# Replacements in a minibinder against a Ruminococcus difficilis protein

The target is a nucleotidyltransferase domain-containing protein from Ruminococcus difficilis.

Target sequence: MQVWFYPEFSRHFGRYYRKGVVVMPTRSEIENTIKALLVRYNAEYALLFGSYARGEETPDSDIDVVVFGGKNFKKSNIFAFAEDLREALGINADVFEISEVDKGSPLYENLMNEGIEILR

Starting binder: QSEREYEQGKEKLKELLKEVDDIEDVKEMIENIQGKVARAEEPGVKNHYKQALEMVEKHLKALQ

The predicted pose of the binder on its target:
Amino acid sequence: MQVWFYPEFSRHFGRYYRKGVVVMPTRSEIENTIKALLVRYNAEYALLFGSYARGEETPDSDIDVVVFGGKNFKKSNIFAFAEDLREALGINADVFEISEVDKGSPLYENLMNEGIEILR
Amino acid sequence: QSEREYEQGKEKLKELLKEVDDIEDVKEMIENIQGKVARAEEPGVKNHYKQALEMVEKHLKALQ
């Protein structure tokens, strides 16, 4: 997996221009990274949603993920999960645990309508 | 833009800490973040993790 830095968007994980072109992670790289993190943190599965799920992503897009942690997942690990994801993929990630998401909210509706299931 | 993303991450961490009161879990968070500070090569990334570390250390102190 390649990590690229883009100075205008994140000093944390940075995106990189190579000859003026930002290199974005592939769907397979995203899924494999999330699968590895699900195992690392004992979470059950995740839903990828937002622009990356719709195939509408741009170099400025965040990766949007909801983690369904389950009984063995420690909520305290959600910050580490998010930071590991950002570091591995080199782009910003917006990560929630499902308990943070109200079932009546627009976010929940988006998850149910467009979420792509990623199993460990 | 990247400063905005760092601030958003810290706000999420602040909200998370309101729900984490197990001292051993907080200590594990500290150990993880300490590792990230040590491994960070870019000054902005290192500073981000140092700020996160301060937040979690303050939370631990409040629990003890």

All structures and binding effects described here are computed predictions, not measurements.

## Helix 1 and the neighbouring helices

Round 1. Once K12Y is made, the predicted interaction with the target is severely undermined. The binder's K12 forms a salt bridge with target D94 and a hydrogen bond to the backbone of target V95. Tyrosine has neither lysine's charge nor its flexible reach, which may be why the variant finds no reliable binding position. The starting design remains the running best.

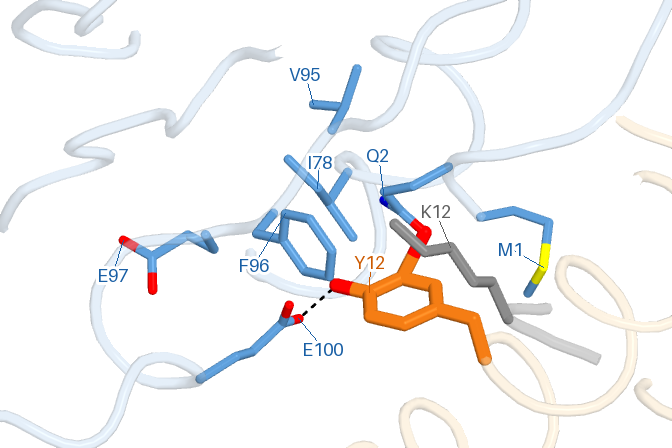
K12Y near target I78, V95, F96 and E100, with the old side chain gray, the new one orange and target residues blue. Here and below, any dashes link polar atoms that lie close in one sampled model; the description keeps to bonds found in a majority of the models.

Round 2. Carrying S2A, L16Q, E28Q and Y49N, the binder is expected to attach far less firmly. Its S2 has no lasting contact, but L16 rests against target K75, S76 and I78, E28 pairs with target K74, and Y49 hydrogen-bonds to target E83 and E87. With all of these changed, the modelled complex is uncertain. This round cannot assign blame, and the set is dropped.

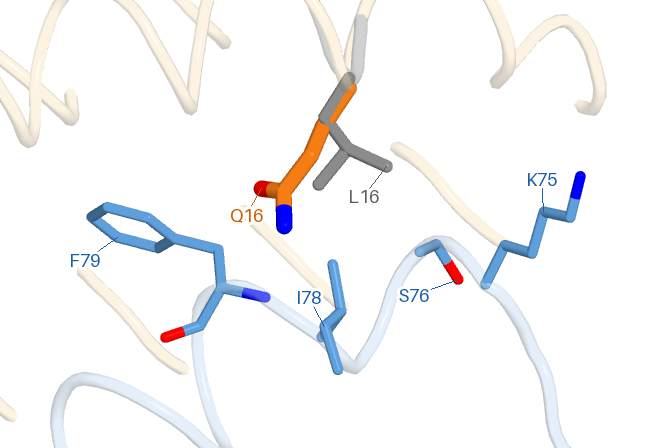
L16Q laid onto the earlier design's pose, beside target K75, S76, I78 and F79.

Round 3. Against the target, N32A makes for a much worse binder in the prediction. The binder's N32, on helix 2, only grazes target Y41 and A80, yet the alanine variant has no dependable placement. Such light contacts don't explain the loss, and asparagine stays.

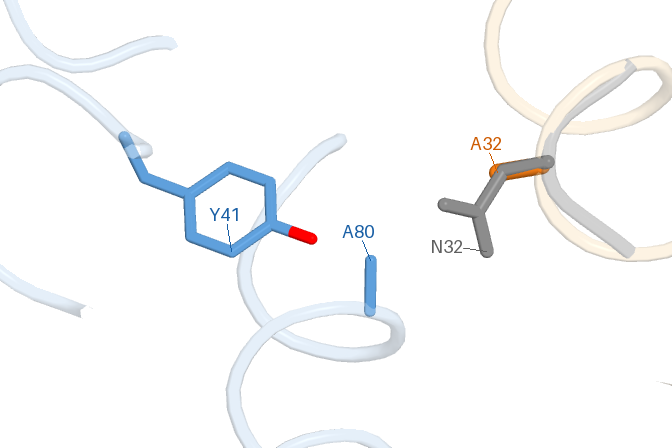
N32A overlaid on the earlier pose, with target Y41 and A80.

## Helix 3 and the packing around target F79

Round 4. Status of V45E: predicted affinity improved over the running best. Valine on binder helix 3 leans on target H12. Glutamate instead lies against target F13 and forms a salt bridge with target R86, despite nearing the negative target E87. Binder Y49 also gains a hydrogen bond to R86. A polar side chain probably suits this charged patch better than valine, and V45E is carried forward.

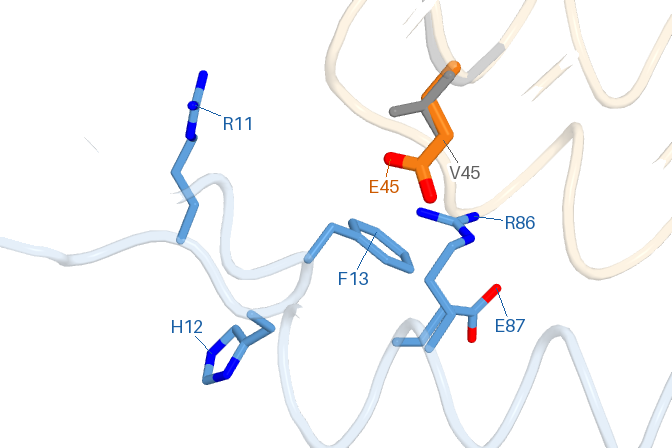
V45E among target R11, H12, F13, R86 and E87.

Round 5. Note on L13F, N32E, E42N and Y49D: predicted binding goes down sharply. The binder's L13 sits against target F79 and its Y49 bonds to target E83, R86 and E87, while N32 and E42 only brush the surface. Aspartate at 49 would face two acids, a plausible liability, but the variant docks too uncertainly to separate the four effects. None is kept.

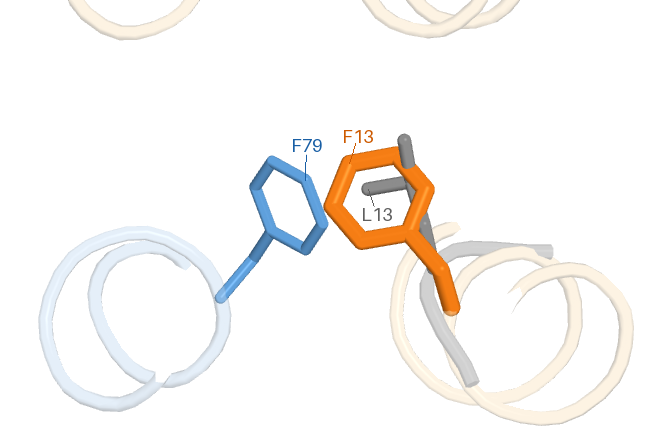
L13F placed on the earlier pose, next to target F79.

Round 6. E45R is worth a look, because it hardly moves predicted binding. Arginine gives up the contacts with target F13 and R86 and only skims target E87. Binder Y49 loses its bond to R86, while binder K36 picks up contact with target A80. Since reversing the charge is tolerated, the salt bridge alone is unlikely to explain the gain in round 4. The running best keeps E45.

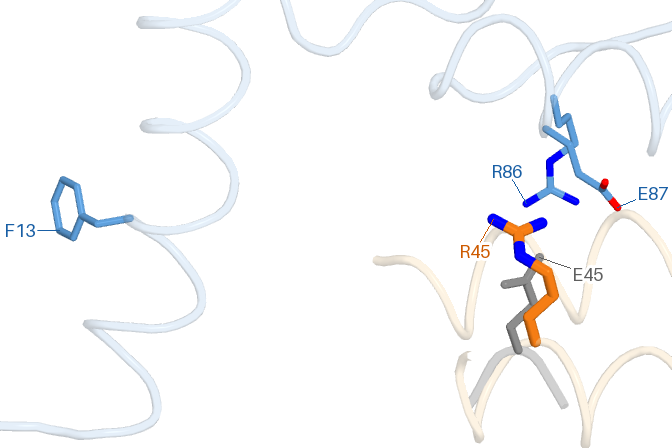
E45R with target F13, R86 and E87.

Round 7. Once Y49N is made on its own, the modelled interaction is badly weakened. The binder's tyrosine lies against target E83 and hydrogen-bonds to E83, R86 and E87. Asparagine can also form hydrogen bonds, but it is probably too short to reach these partners and has no ring to pack. No convincing complex emerges, so Y49 stays.

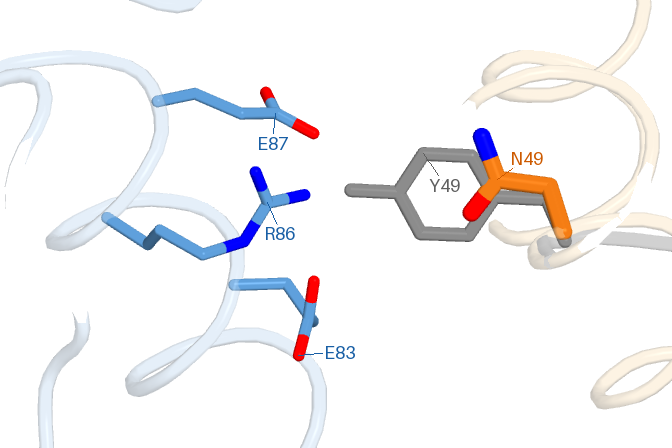
Y49N superimposed on the earlier pose, facing target E83, R86 and E87.

Round 8. Carrying L13I, the binder is predicted to hold the target far less firmly. Leucine on helix 1 packs against target F79, whereas the isoleucine variant has no trustworthy pose. Isoleucine is just as hydrophobic but branches closer to the backbone, so this spot seems to depend on shape. L13 is retained.

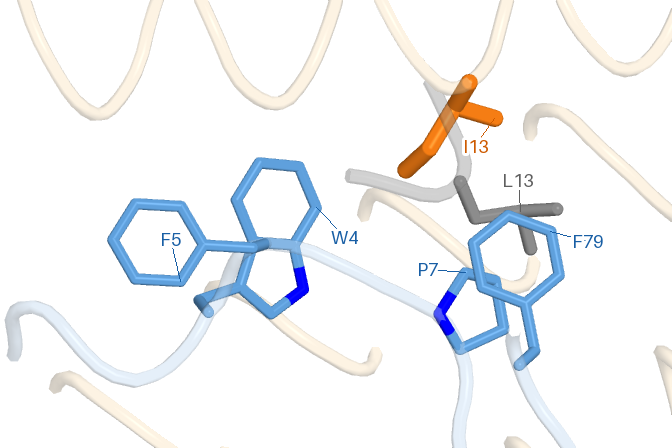
L13I with target W4, F5, P7 and F79.

## Charged and polar positions around the rim

Round 9. Against the target, E5R, D25K, N32I and E42D together make for a far worse predicted binder. E5R would remove a like-charge pairing with target D62, but D25K turns a salt bridge with target K74 into a likely repulsion. The binder's N32 and E42 have only faint contacts to lose. The variant's placement is unreliable, no single cause is isolated, and the set is discarded.

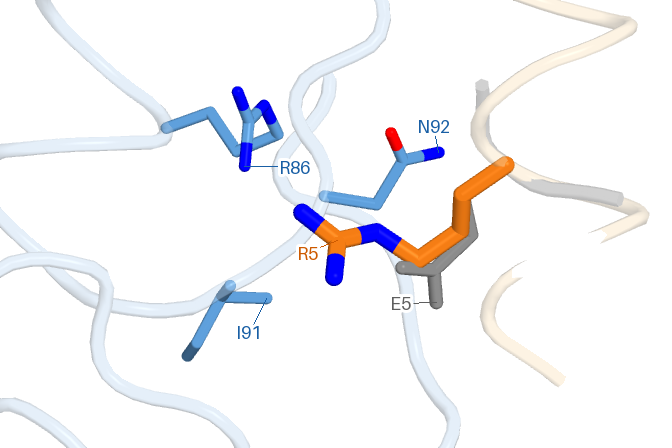
E5R laid onto the earlier pose, near target R86, I91 and N92.

Round 10. Status of K36R: computed affinity improved over the running best. Lysine on binder helix 2 already forms salt bridges with target D84 and E87. Arginine keeps both, adds a hydrogen bond to the backbone of target A80 and lies against target E83. Its broad guanidinium group can serve several acceptors at once, which likely suits this acidic helix face. K36R joins V45E in the running best.

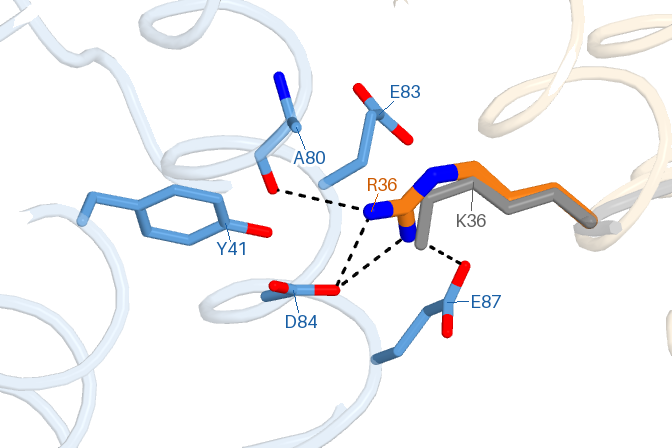
K36R with target Y41, A80, E83, D84 and E87.

Round 11. Note on K12Y, now in the updated background: predicted binding goes down steeply. This time the tyrosine has a modelled position, against target I78, F96 and E100, with a hydrogen bond to E100. It gives up lysine's links to target D94 and the V95 backbone, and the new contacts apparently cannot make up for them. K12 stays.

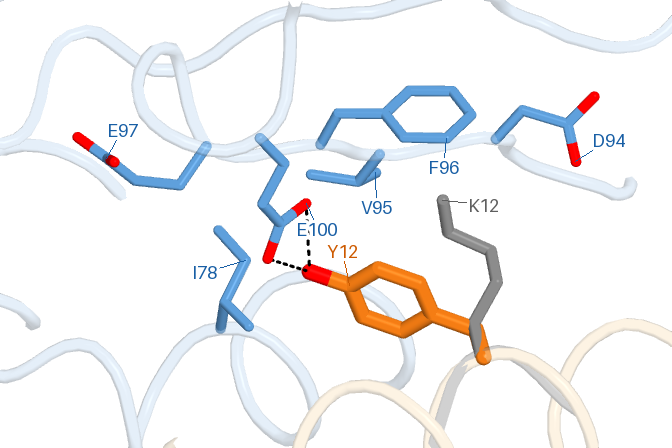
K12Y among target I78, D94, V95, F96, E97 and E100.

Round 12. E28Q is worth a look, because it greatly impairs predicted binding. The binder's E28, on helix 2, forms a salt bridge with target K74. Glutamine is nearly the same size but neutral, and the model no longer settles on a pose. That points to the charge itself, and E28 is kept.

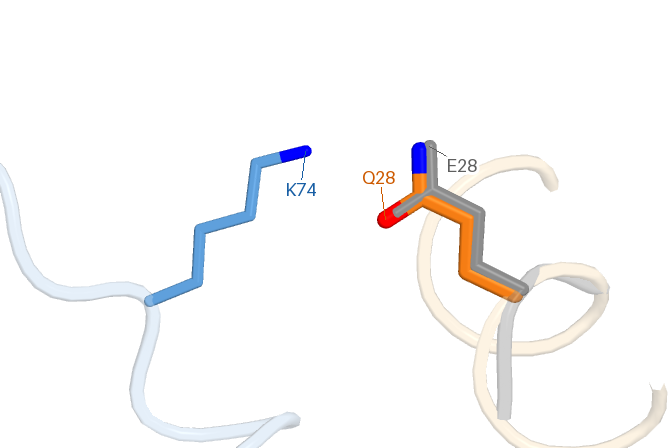
E28Q overlaid on the earlier pose, opposite target K74.

Round 13. Once Q1W, D25H, R39N and Y49K are made, the computed interaction is heavily undermined. The binder's Q1 and R39 have little or no contact, but D25 pairs with target K74 and Y49 engages target E83, R86 and E87. Losing those two is a plausible cause, though the uncertain complex cannot confirm it. The running best is unchanged.

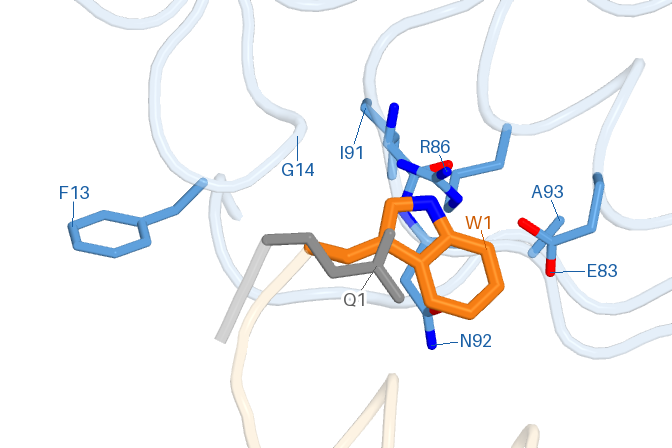
Q1W placed on the earlier pose, near target F13, G14, R86 and N92.

Round 14. Carrying N32H, the binder is expected to attach less firmly. Histidine presses against target A80, which asparagine only grazes. Binder R39 gains a salt bridge with target E87 and binder E45 loses its unfavorable closeness to that acid, but binder Y49 loses its hydrogen bond to it. These mixed shifts give no clear explanation. With alanine also faring badly, N32 seems to matter more than its contacts suggest, and it stays.

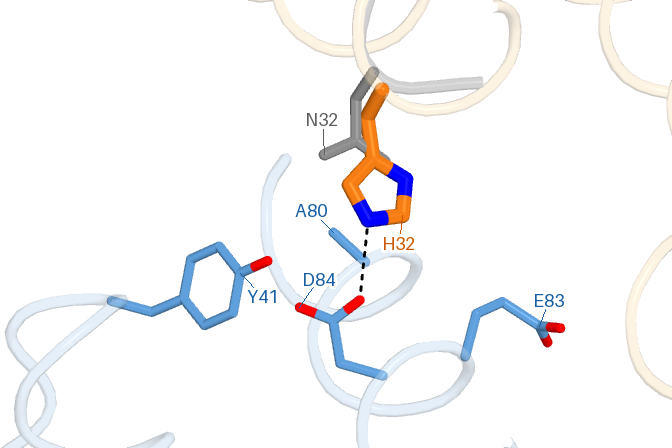
N32H beside target Y41, A80, E83 and D84.

## The surface near target N92, R86 and H12

Round 15. Against the target, E5Q makes for an essentially unchanged binder in the model. Glutamine on helix 1 keeps the packing against target N92 and removes the like-charge pairing with target D62. That repulsion apparently costs little, and the running best keeps E5.

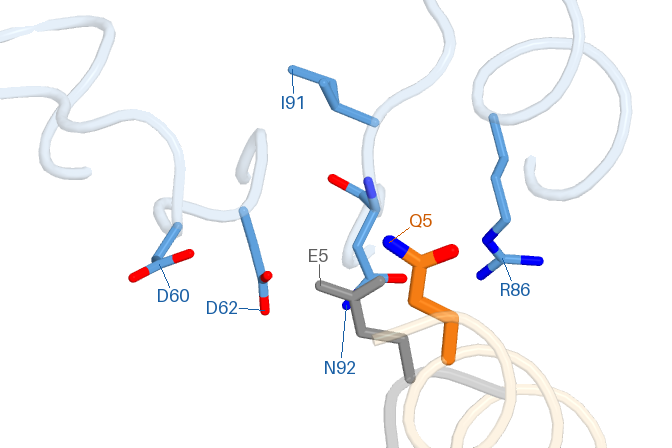
E5Q with target D60, D62, R86, I91 and N92.

Round 16. Status of E7Q, G9H, K10R and Q51K: predicted affinity improved over the running best. Binder positions 7, 10 and 51 have no persistent target contact before or after. On helix 1, G9 only brushes target F79, whereas H9 lies against target R86 and hydrogen-bonds to R86 and N92. Binder H48 also gains a hydrogen bond to target E83. Filling the space beside glycine is an appealing explanation, but G9H is never tested alone, so the gain belongs to the group. All four are carried forward.

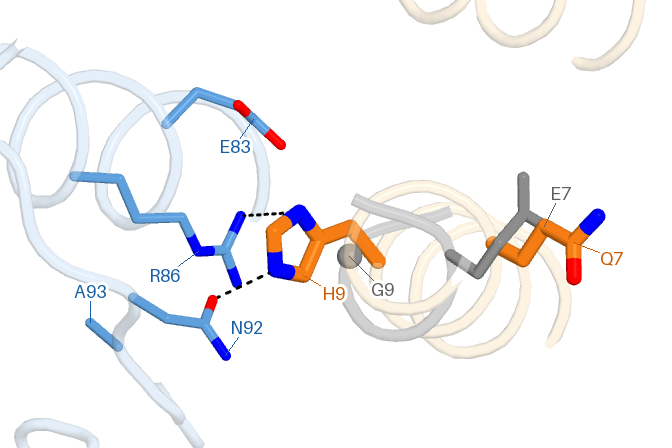
G9H and E7Q, with target E83, R86, N92 and A93.

Round 17. Note on E41W: predicted binding stays about where it is. The binder's E41, in a loop, rests against target H12. Tryptophan finds no stable partner despite its size, while binder Q1 gains contact with target R86. This loop contact looks dispensable, and the replacement is not adopted.

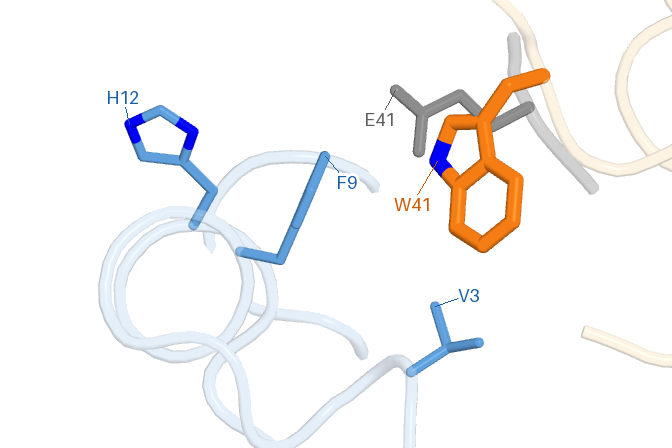
E41W near target V3, F9 and H12.

Round 18. E45D is worth a look, because it leaves predicted binding roughly level. In the running best, binder E45 now hydrogen-bonds to target H12. The shorter aspartate trades that for a salt bridge with target R86 and remains near target E87. Binder H9 swaps its hydrogen bond to R86 for one to target E83, and binder Q1 gains contact with R86 and a hydrogen bond to target N92. The exchanges seem to balance out, and E45 stays.

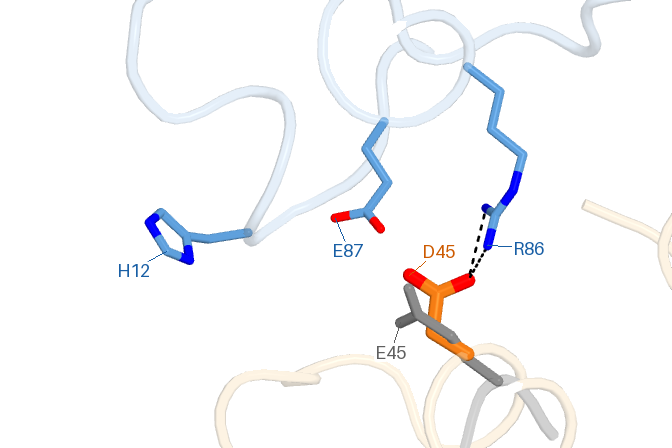
E45D with target H12, R86 and E87.

## The whole interface

The overall best is the design from round 16, carrying E7Q, G9H, K10R, K36R, V45E and Q51K. It is predicted to bind far better than the starting design, and its interface is modelled with confidence.

Final binder: QSEREYQQHREKLKELLKEVDDIEDVKEMIENIQGRVARAEEPGEKNHYKKALEMVEKHLKALQ

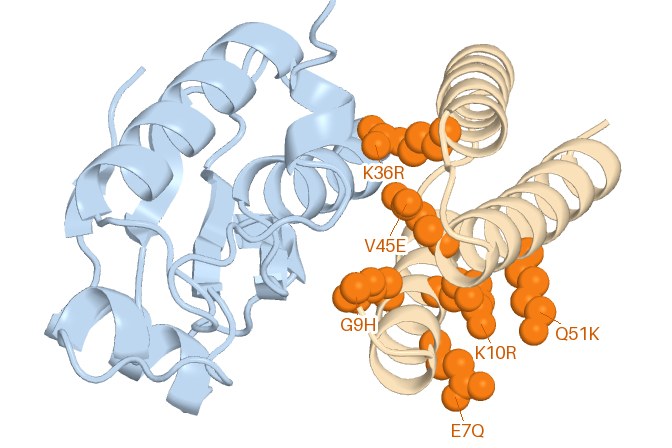
The final complex, with the target pale blue, the binder pale orange and side chains that differ from the start as orange spheres.

The predictions favor a hydrophobic centre, with binder L13 and I33 on target F79, and binder L16, V20 and M29 around target S76. Of these, only position 13 is tested alone, and it prefers leucine even to isoleucine.

Around that centre, they favor lysine at binder position 12 for the target V95 backbone, and an acid at 28 for target K74. Binder D25 shares that partner but is only changed in groups. The target's acidic E83, D84 and E87 face is best served by arginine at 36 and tyrosine at 49. Histidine at 9, reaching target R86 and N92, comes as part of a favorable group. Position 45 does better with glutamate than valine and accepts aspartate or arginine, while positions 5 and 41 tolerate the single replacements tried.

The predictions argue against tyrosine at binder position 12, neutralizing E28, shortening Y49, or replacing N32 just because it seems to touch so little.